# Exploring mutations in a minibinder against a DUF3368 protein

The target was a DUF3368 domain-containing protein from Candidatus Woesearchaeota archaeon.

Target sequence: MAKVVVVNSSPIIAFGKIGRLEILSKLFSNIHISEQVYKEIIFKPNYAETIAVKKAVEEDNWVKVHKSREVTNLLGVGESSSLGLALKLKQPLIIDDKKAVFIANTLGIECHGTLYVILLALKKKIIMNKKEAIDVVNHLISNKLYLSSDVLSEFYAMLEKIKV

Starting binder sequence: MSADEVRLAVIRLFLRFVNGEITDDELEDEFIRIIRENRDKFTLEEILELIKAIEKVVKKRGYDLSGYNLRIN

Folding the sequences together gives this model.
Amino acid sequence: MAKVVVVNSSPIIAFGKIGRLEILSKLFSNIHISEQVYKEIIFKPNYAETIAVKKAVEEDNWVKVHKSREVTNLLGVGESSSLGLALKLKQPLIIDDKKAVFIANTLGIECHGTLYVILLALKKKIIMNKKEAIDVVNHLISNKLYLSSDVLSEFYAMLEKIKV
Amino acid sequence: MSADEVRLAVIRLFLRFVNGEITDDELEDEFIRIIRENRDKFTLEEILELIKAIEKVVKKRGYDLSGYNLRIN
């Protein structure tokens, strides 16, 4: 099933840092980011995640960059422009910020965090088994993705329910 | 419902929370439901103002907004 999503900086950087950006390209036919998100990513040009995302945008063309309105000062620039892009395109949003998720839910925008992407990848057999899913989460944590205890607890509860 | 009727429903919901009749999770879920069902009656800016209000209400009780979603349905 082909799916189109808007992605904020945190999820795309997180997968880039662990060398698993292909999870996004295998799950979603088109990935959209705001110019503000792209500028944030490429600000540090020599990091592995920066190189990977630039390649996805500039060479492989599976990440598309868009102008977007920053729709609220309640959020950071990346989150606000990602929400604005999701509203404009009427597409789901991948974002980790709690307040942004609350706003998106209130507006009726489908939205999910980075750990949802891992659960979906497991369900779609892009991540082959539960051990690999846990290893991916551990790599994300080791590479400074902040995950609260309640999010991790919900992830493990959902992981148990998936029959693979 | 009119926009004014929706705002009154939100105020009543906030009062129930302040009075201890519902939890912070119940407040948030019901707020989301009320606004989504009446989305067409508000501008984006009006919704963001209501979200600012609920944030203040939950913070007074020592909570933050619980905006993380791992639904796989």

All structures and binding changes described here were predicted by computation, not observed in experiments.

## Candidate 1

The mutations I35->Y and L65->M replaced binder residues that rested against target T106 and F102, respectively. The pair appeared to leave predicted affinity far lower than that of the starting design, which remained the reference. No reliable binding arrangement emerged. Tyrosine may have crowded the binder's second helix, but its effect could not be separated from that of the loop methionine.

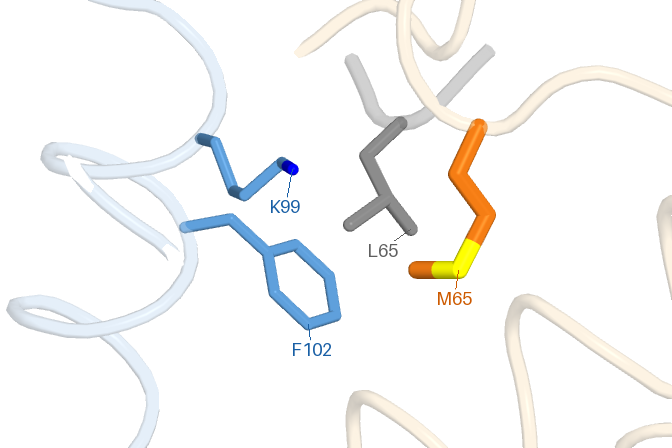
L65->M overlaid on the reference pose near target K99 and F102, with the old side chain gray, the new one orange and target residues blue. Only one of the repeated predictions is pictured each time, with dashes for its possible hydrogen bonds; only those that persist from model to model count as bonds in the text.

## Candidate 2

R39->K and I47->A altered two neighbors of target L107: binder R39 grazed it from helix 2, and I47 pressed against it from helix 3. Together these mutations were predicted to disfavor binding. The binder could not be placed with confidence, perhaps because alanine left a gap beside the target's leucine.

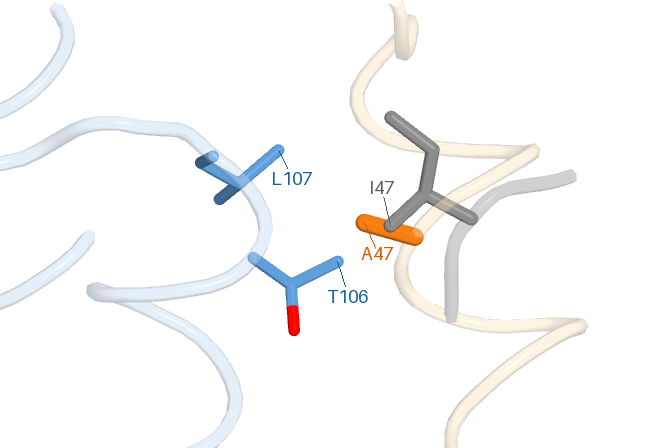
I47->A beside target T106 and L107.

## Candidate 3

E28->P changed a helix 2 residue lying against target F102, and R71->L changed a loop residue that brushed target H112 and Y116. For this binder, the modelled association was on par with the reference, and neither mutation was kept.

P28 retained the F102 contact, while L71 met target Y116, E154, F155 and M158 in a shifted pose. Any benefit from leucine may have been offset by placing proline in a helix.

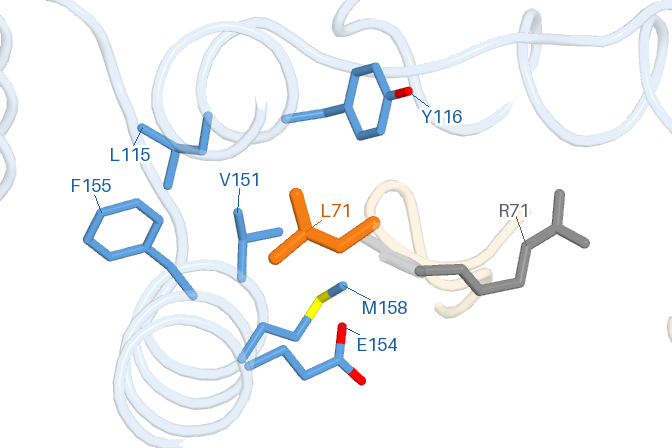
R71->L near target Y116, E154, F155 and M158, with the old binder overlaid on the new pose.

## Candidate 4

Y68->W and L70->Q both fell in the binder's C-terminal loop. Y68 had contacted target D96 and V151, and L70 had sat among target L115, Y116, E154 and F155. All told, the variant was predicted to bind no differently, so the reference stood.

W68 and Q70 formed backbone hydrogen bonds with target K98 and D96, respectively, and binder I72 picked up target L115, V151 and E154. The loop seemed to trade one set of contacts for a comparable one.

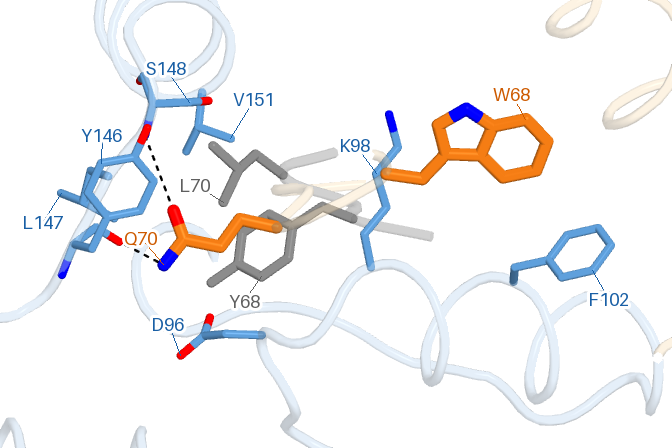
Y68->W and L70->Q near target D96, K98, Y146 and V151, with the old binder overlaid on the new pose.

## Candidate 5

The single mutation I51->W enlarged a helix 3 residue nestled against target F102, I103 and T106. Its computed effect was strongly unfavorable for binding. No dependable pose was found, suggesting that the bulky indole ring did not fit where these helices met.

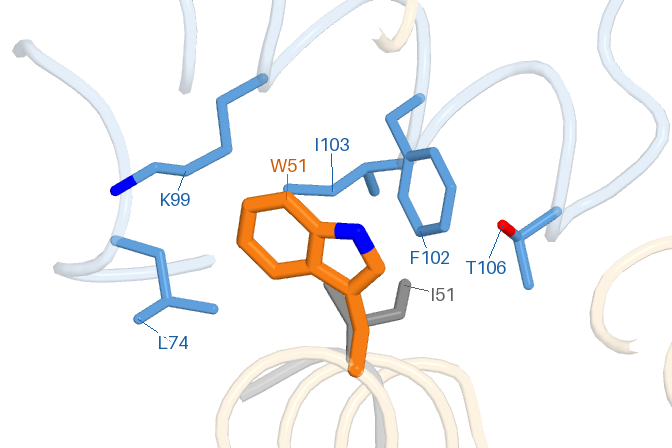
I51->W overlaid on the reference pose near target F102, I103 and T106.

## Candidate 6

I51->Y changed the same contact with target F102, I103 and T106, while G67->W replaced a loop glycine that skimmed target V101. The mutations seemed to leave predicted affinity lower. The pose was again uncertain. This fitted the idea that position 51 lacked room for a ring, although W67 could also have contributed.

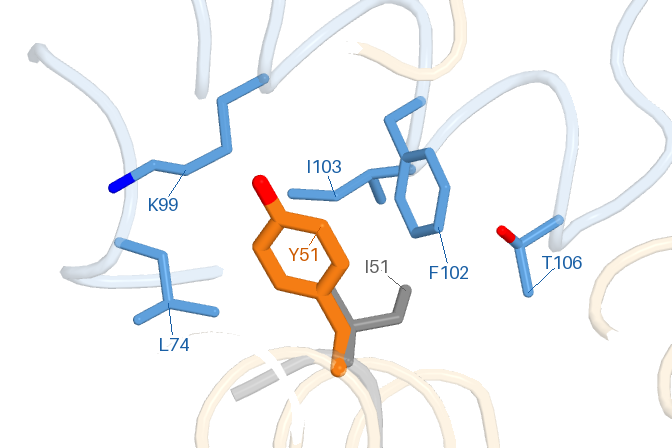
I51->Y overlaid on the reference pose near target F102, I103 and T106.

## Candidate 7

E28->D and R36->Q shortened two side chains on helix 2. E28 had touched target F102, while R36 had hydrogen-bonded to the backbone of target N105 and lain along T106 and G108. These interface mutations disfavored binding in the model. No trustworthy complex resulted, so lost reach at either position was only a possible explanation.

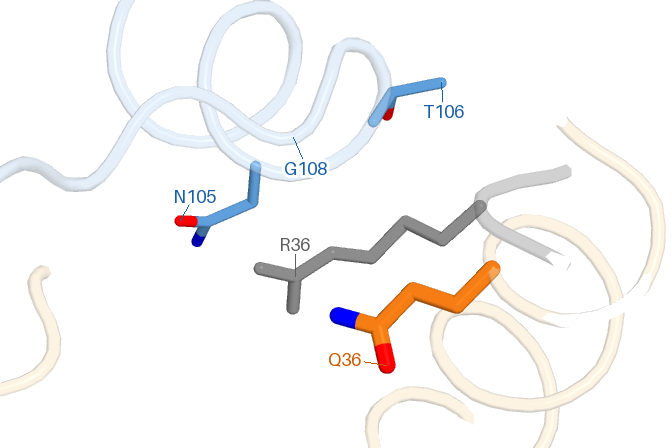
R36->Q beside target N105, T106 and G108.

## Candidate 8

R39->Q replaced the arginine that grazed target L107, and Y68->K removed the ring lying against target D96 and V151. For the binder carrying both, predicted association was favored over the reference, and it became the new reference.

Q39 hydrogen-bonded to the backbone of target L107, while K68 only brushed target V101 and N105. Binder E45 also gained a salt bridge with target R69. Glutamine's amide plausibly suited the exposed backbone, but neither mutation was tested alone.

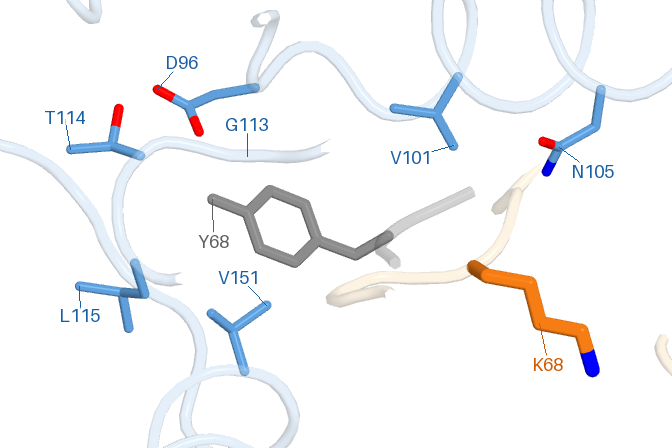
Y68->K with target D96, V101, N105 and V151.

## Candidate 9

Q39->R restored arginine where glutamine had bonded to target L107, and E55->S replaced the helix 3 residue paired with target K99. Overall, the variant was expected to bind more weakly. Both the hydrogen bond and the salt bridge disappeared, leaving R39 and S55 in faint contact with the target. Either loss could have explained the decline.

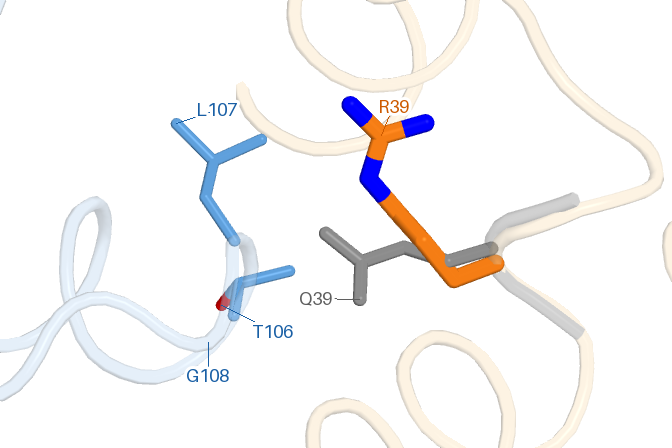
Q39->R beside target T106, L107 and G108.

## Candidate 10

L65->P and G67->P put prolines into the loop, where L65 had leaned on target F102 and G67 had lightly touched target K98, V101 and F102. The predicted effect was highly unfavorable for binding. The complex had no reliable pose. Proline restricts the backbone and lacks an amide hydrogen, so the loop may have been unable to follow the target's surface.

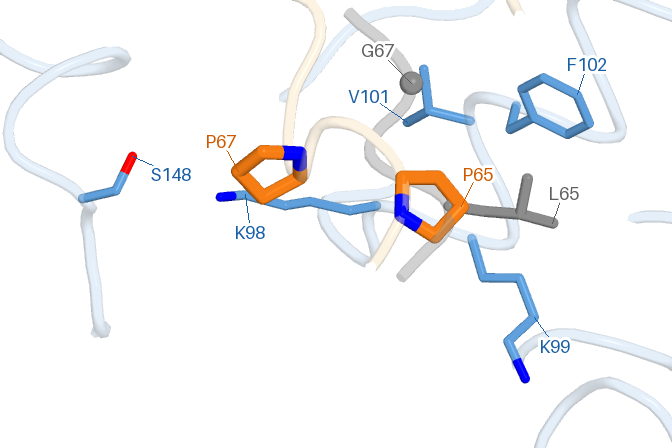
L65->P and G67->P overlaid on the reference pose near target K98, V101 and F102.

## Candidate 11

E45->Q neutralized the partner of target R69, and R71->S changed a residue whose backbone hydrogen-bonded to target H112. The pair appeared to leave computed affinity where it was, and was not retained. The salt bridge vanished, but S71 preserved the backbone bond. Neither charged side chain seemed essential.

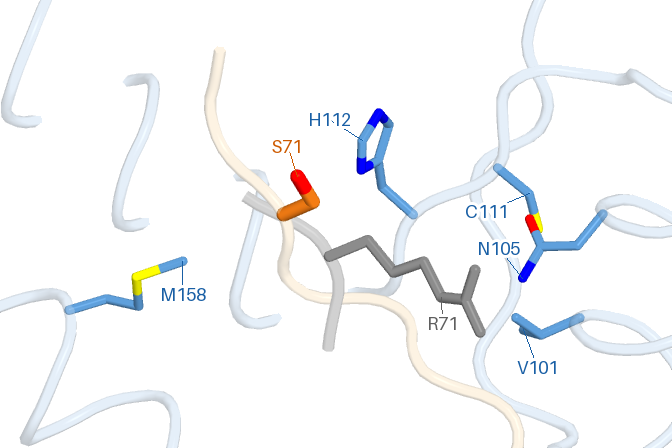
R71->S near target C111, H112 and M158.

## Candidate 12

I51->V trimmed the side chain that now touched target L74, F102, I103 and T106. This interface mutation had a neutral influence on predicted binding, and the reference kept isoleucine. V51 still reached F102 and I103. Set beside the aromatic substitutions, this suggested that the site tolerated a little less bulk more readily than extra bulk.

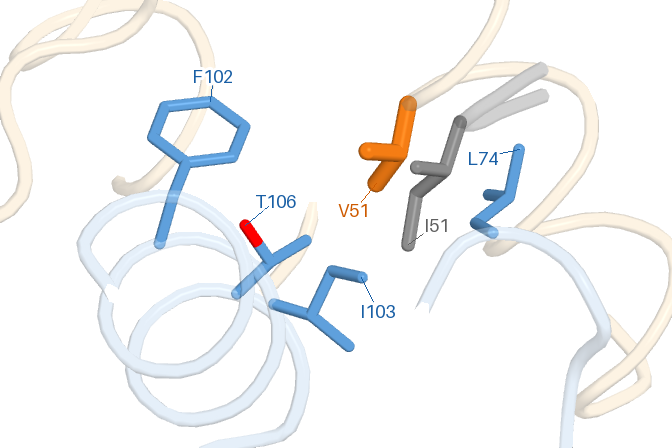
I51->V among target L74, F102, I103 and T106.

## Candidate 13

E55->D shortened the acid paired with target K99, and R71->F replaced the residue bonded through its backbone to target H112. For this binder, modelled association was strongly favored over the reference, and both mutations were carried forward.

D55 kept the salt bridge and also met target L74. F71 gave up the backbone bond and settled against target E154 and M158. Covering that surface with a nonpolar ring was a plausible source of the gain, although D55 may have shared the credit.

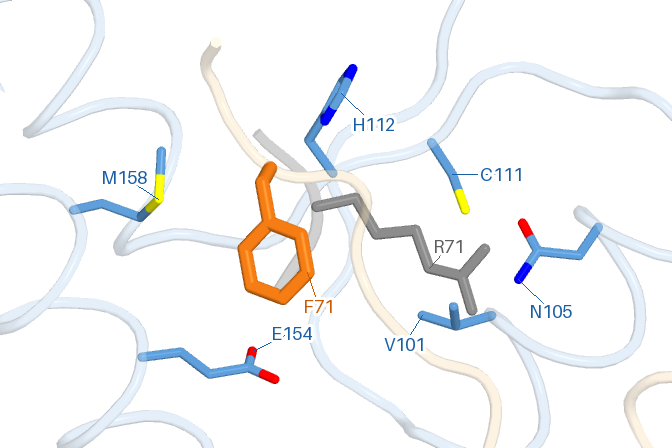
R71->F near target H112, E154 and M158.

## Candidate 14

I54->R and L65->K introduced positive charges where I54 had contacted target F102 and L65 had contacted target K99 and F102. All told, the variant was predicted to bind much more weakly.

The pose shifted. R54 still touched F102, but K65 made no lasting contact, and binder G67 lost a backbone hydrogen bond with target K98. Positive side chains probably suited this lysine-flanked hydrophobic patch poorly.

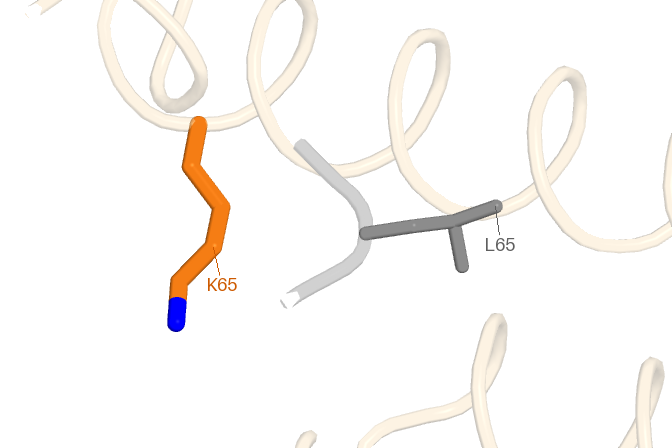
L65->K with the old binder overlaid on the new pose and no target residue near enough to draw.

## Candidate 15

K52->S shortened a helix 3 residue lying against target L74, and F71->G removed the ring contacting target E154 and M158. The computed effect on binding was severely unfavorable. S52 scarcely reached L74, and G71 only skimmed target C111, H112 and Y116. Lost packing at either site, or a looser loop, may have been responsible.

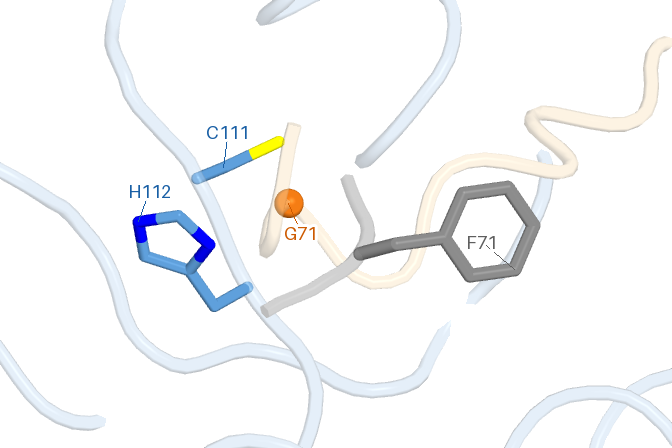
F71->G near target C111 and H112, with the old binder overlaid on the new pose.

## Candidate 16

F71->Y added just a hydroxyl to the ring resting on target E154 and M158. The mutation seemed to leave predicted affinity lower. Y71 kept both contacts and added target L119, so contacts alone did not explain the result. A polar group may have been costly to bury on this largely nonpolar surface.

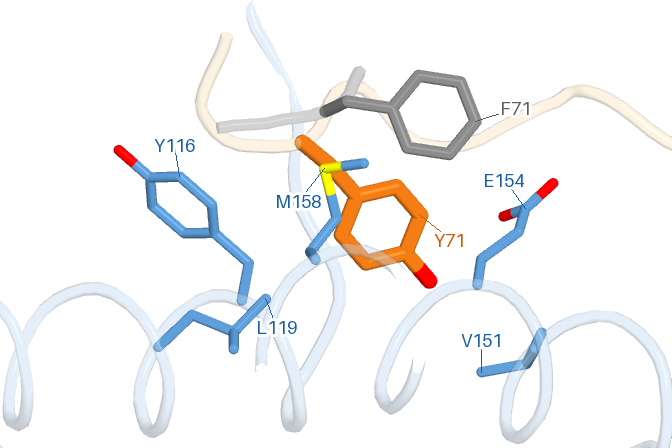
F71->Y among target Y116, L119, E154 and M158.

## Candidate 17

L8->A shrank a helix 1 residue that had no consistent contact with the target. This mutation favored binding in the model, and the candidate became the reference. A8 made no consistent contact either, so any benefit was presumably indirect, perhaps through a change in how the binder's helices and loop settled together.

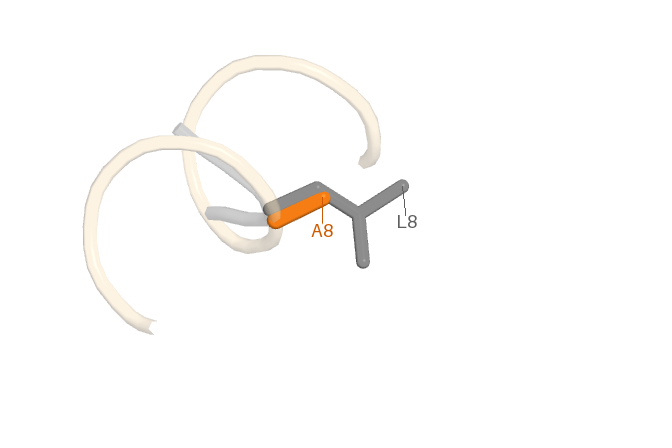
L8->A, with no target residue near enough to draw.

## Candidate 18

I32->R changed a helix 2 residue touching target F102, N105 and T106. It came with F71->S, which removed a ring now seated among target L115, Y116, L119, E154 and F155. For this binder, predicted association was heavily disfavored relative to the reference.

R32 lost contact with F102, and S71 merely grazed E154. Polar replacements had likely weakened both hydrophobic patches at once.

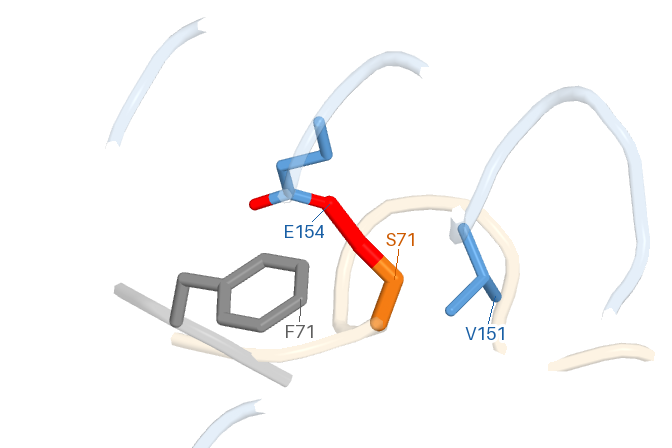
F71->S near target V151 and E154, with the old binder overlaid on the new pose.

## Candidate 19

K68->E reversed the charge of a residue that brushed target V101 and N105, while F71->S again removed the ring from the patch around target Y116 and F155. Altogether, the variant was expected to bind far more weakly.

E68 lay near the like-charged target E154, and S71 made only glancing contacts. New hydrogen bonds from binder N69 to the backbone of target I95 and G113 apparently could not make up for the missing ring and possible repulsion.

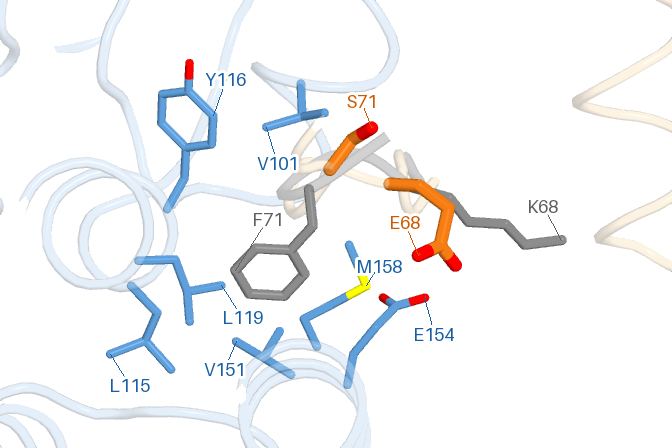
K68->E and F71->S near target V101, Y116, E154 and M158.

## The resulting design and its lessons

Candidate 17 was the best overall, with predicted binding far better than that of the starting design. It carried L8->A, R39->Q, E55->D, Y68->K and R71->F.

Final binder sequence: MSADEVRAAVIRLFLRFVNGEITDDELEDEFIRIIRENQDKFTLEEILELIKAIDKVVKKRGYDLSGKNLFIN

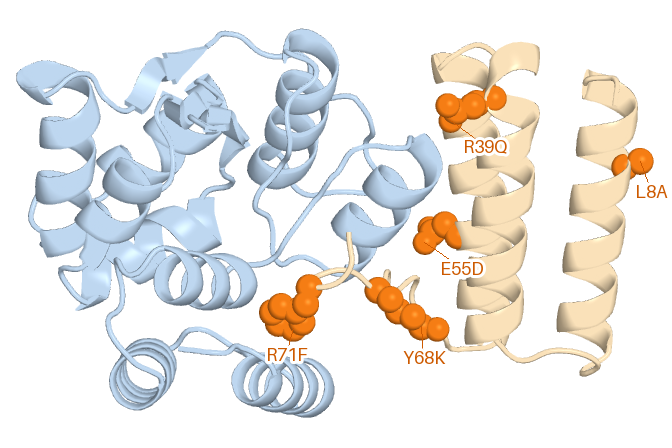
The final complex, with the target pale blue, the binder pale orange and side chains that differ from the start as orange spheres.

The predictions favored a close-fitting nonpolar face against target F102, I103, T106 and L107, supplied by binder F31, I32, I35, L44, I47, I51, I54 and L65. Position 51 did best with a compact branched side chain, either isoleucine or valine. In the binder's loop, phenylalanine was preferred at position 71, where it covered target L115, Y116, L119, E154 and F155. Even tyrosine fell short there.

Around these patches, the favored designs kept an acid at binder position 55 facing target K99, and arginine at position 36. The salt bridge from binder E45 appeared dispensable. Binder Q39 and K68 helped as a pair, although the Q39 hydrogen bond did not persist in the final model, and A8 helped from outside the interface.

The predictions argued against aromatic bulk at binder position 51 and small residues in place of F71. On the less direct evidence of paired mutations, they also discouraged tyrosine at 35, alanine at 47, positive charges at 32, 54 and 65, prolines at 65 and 67, and an acid at 68 near target E154.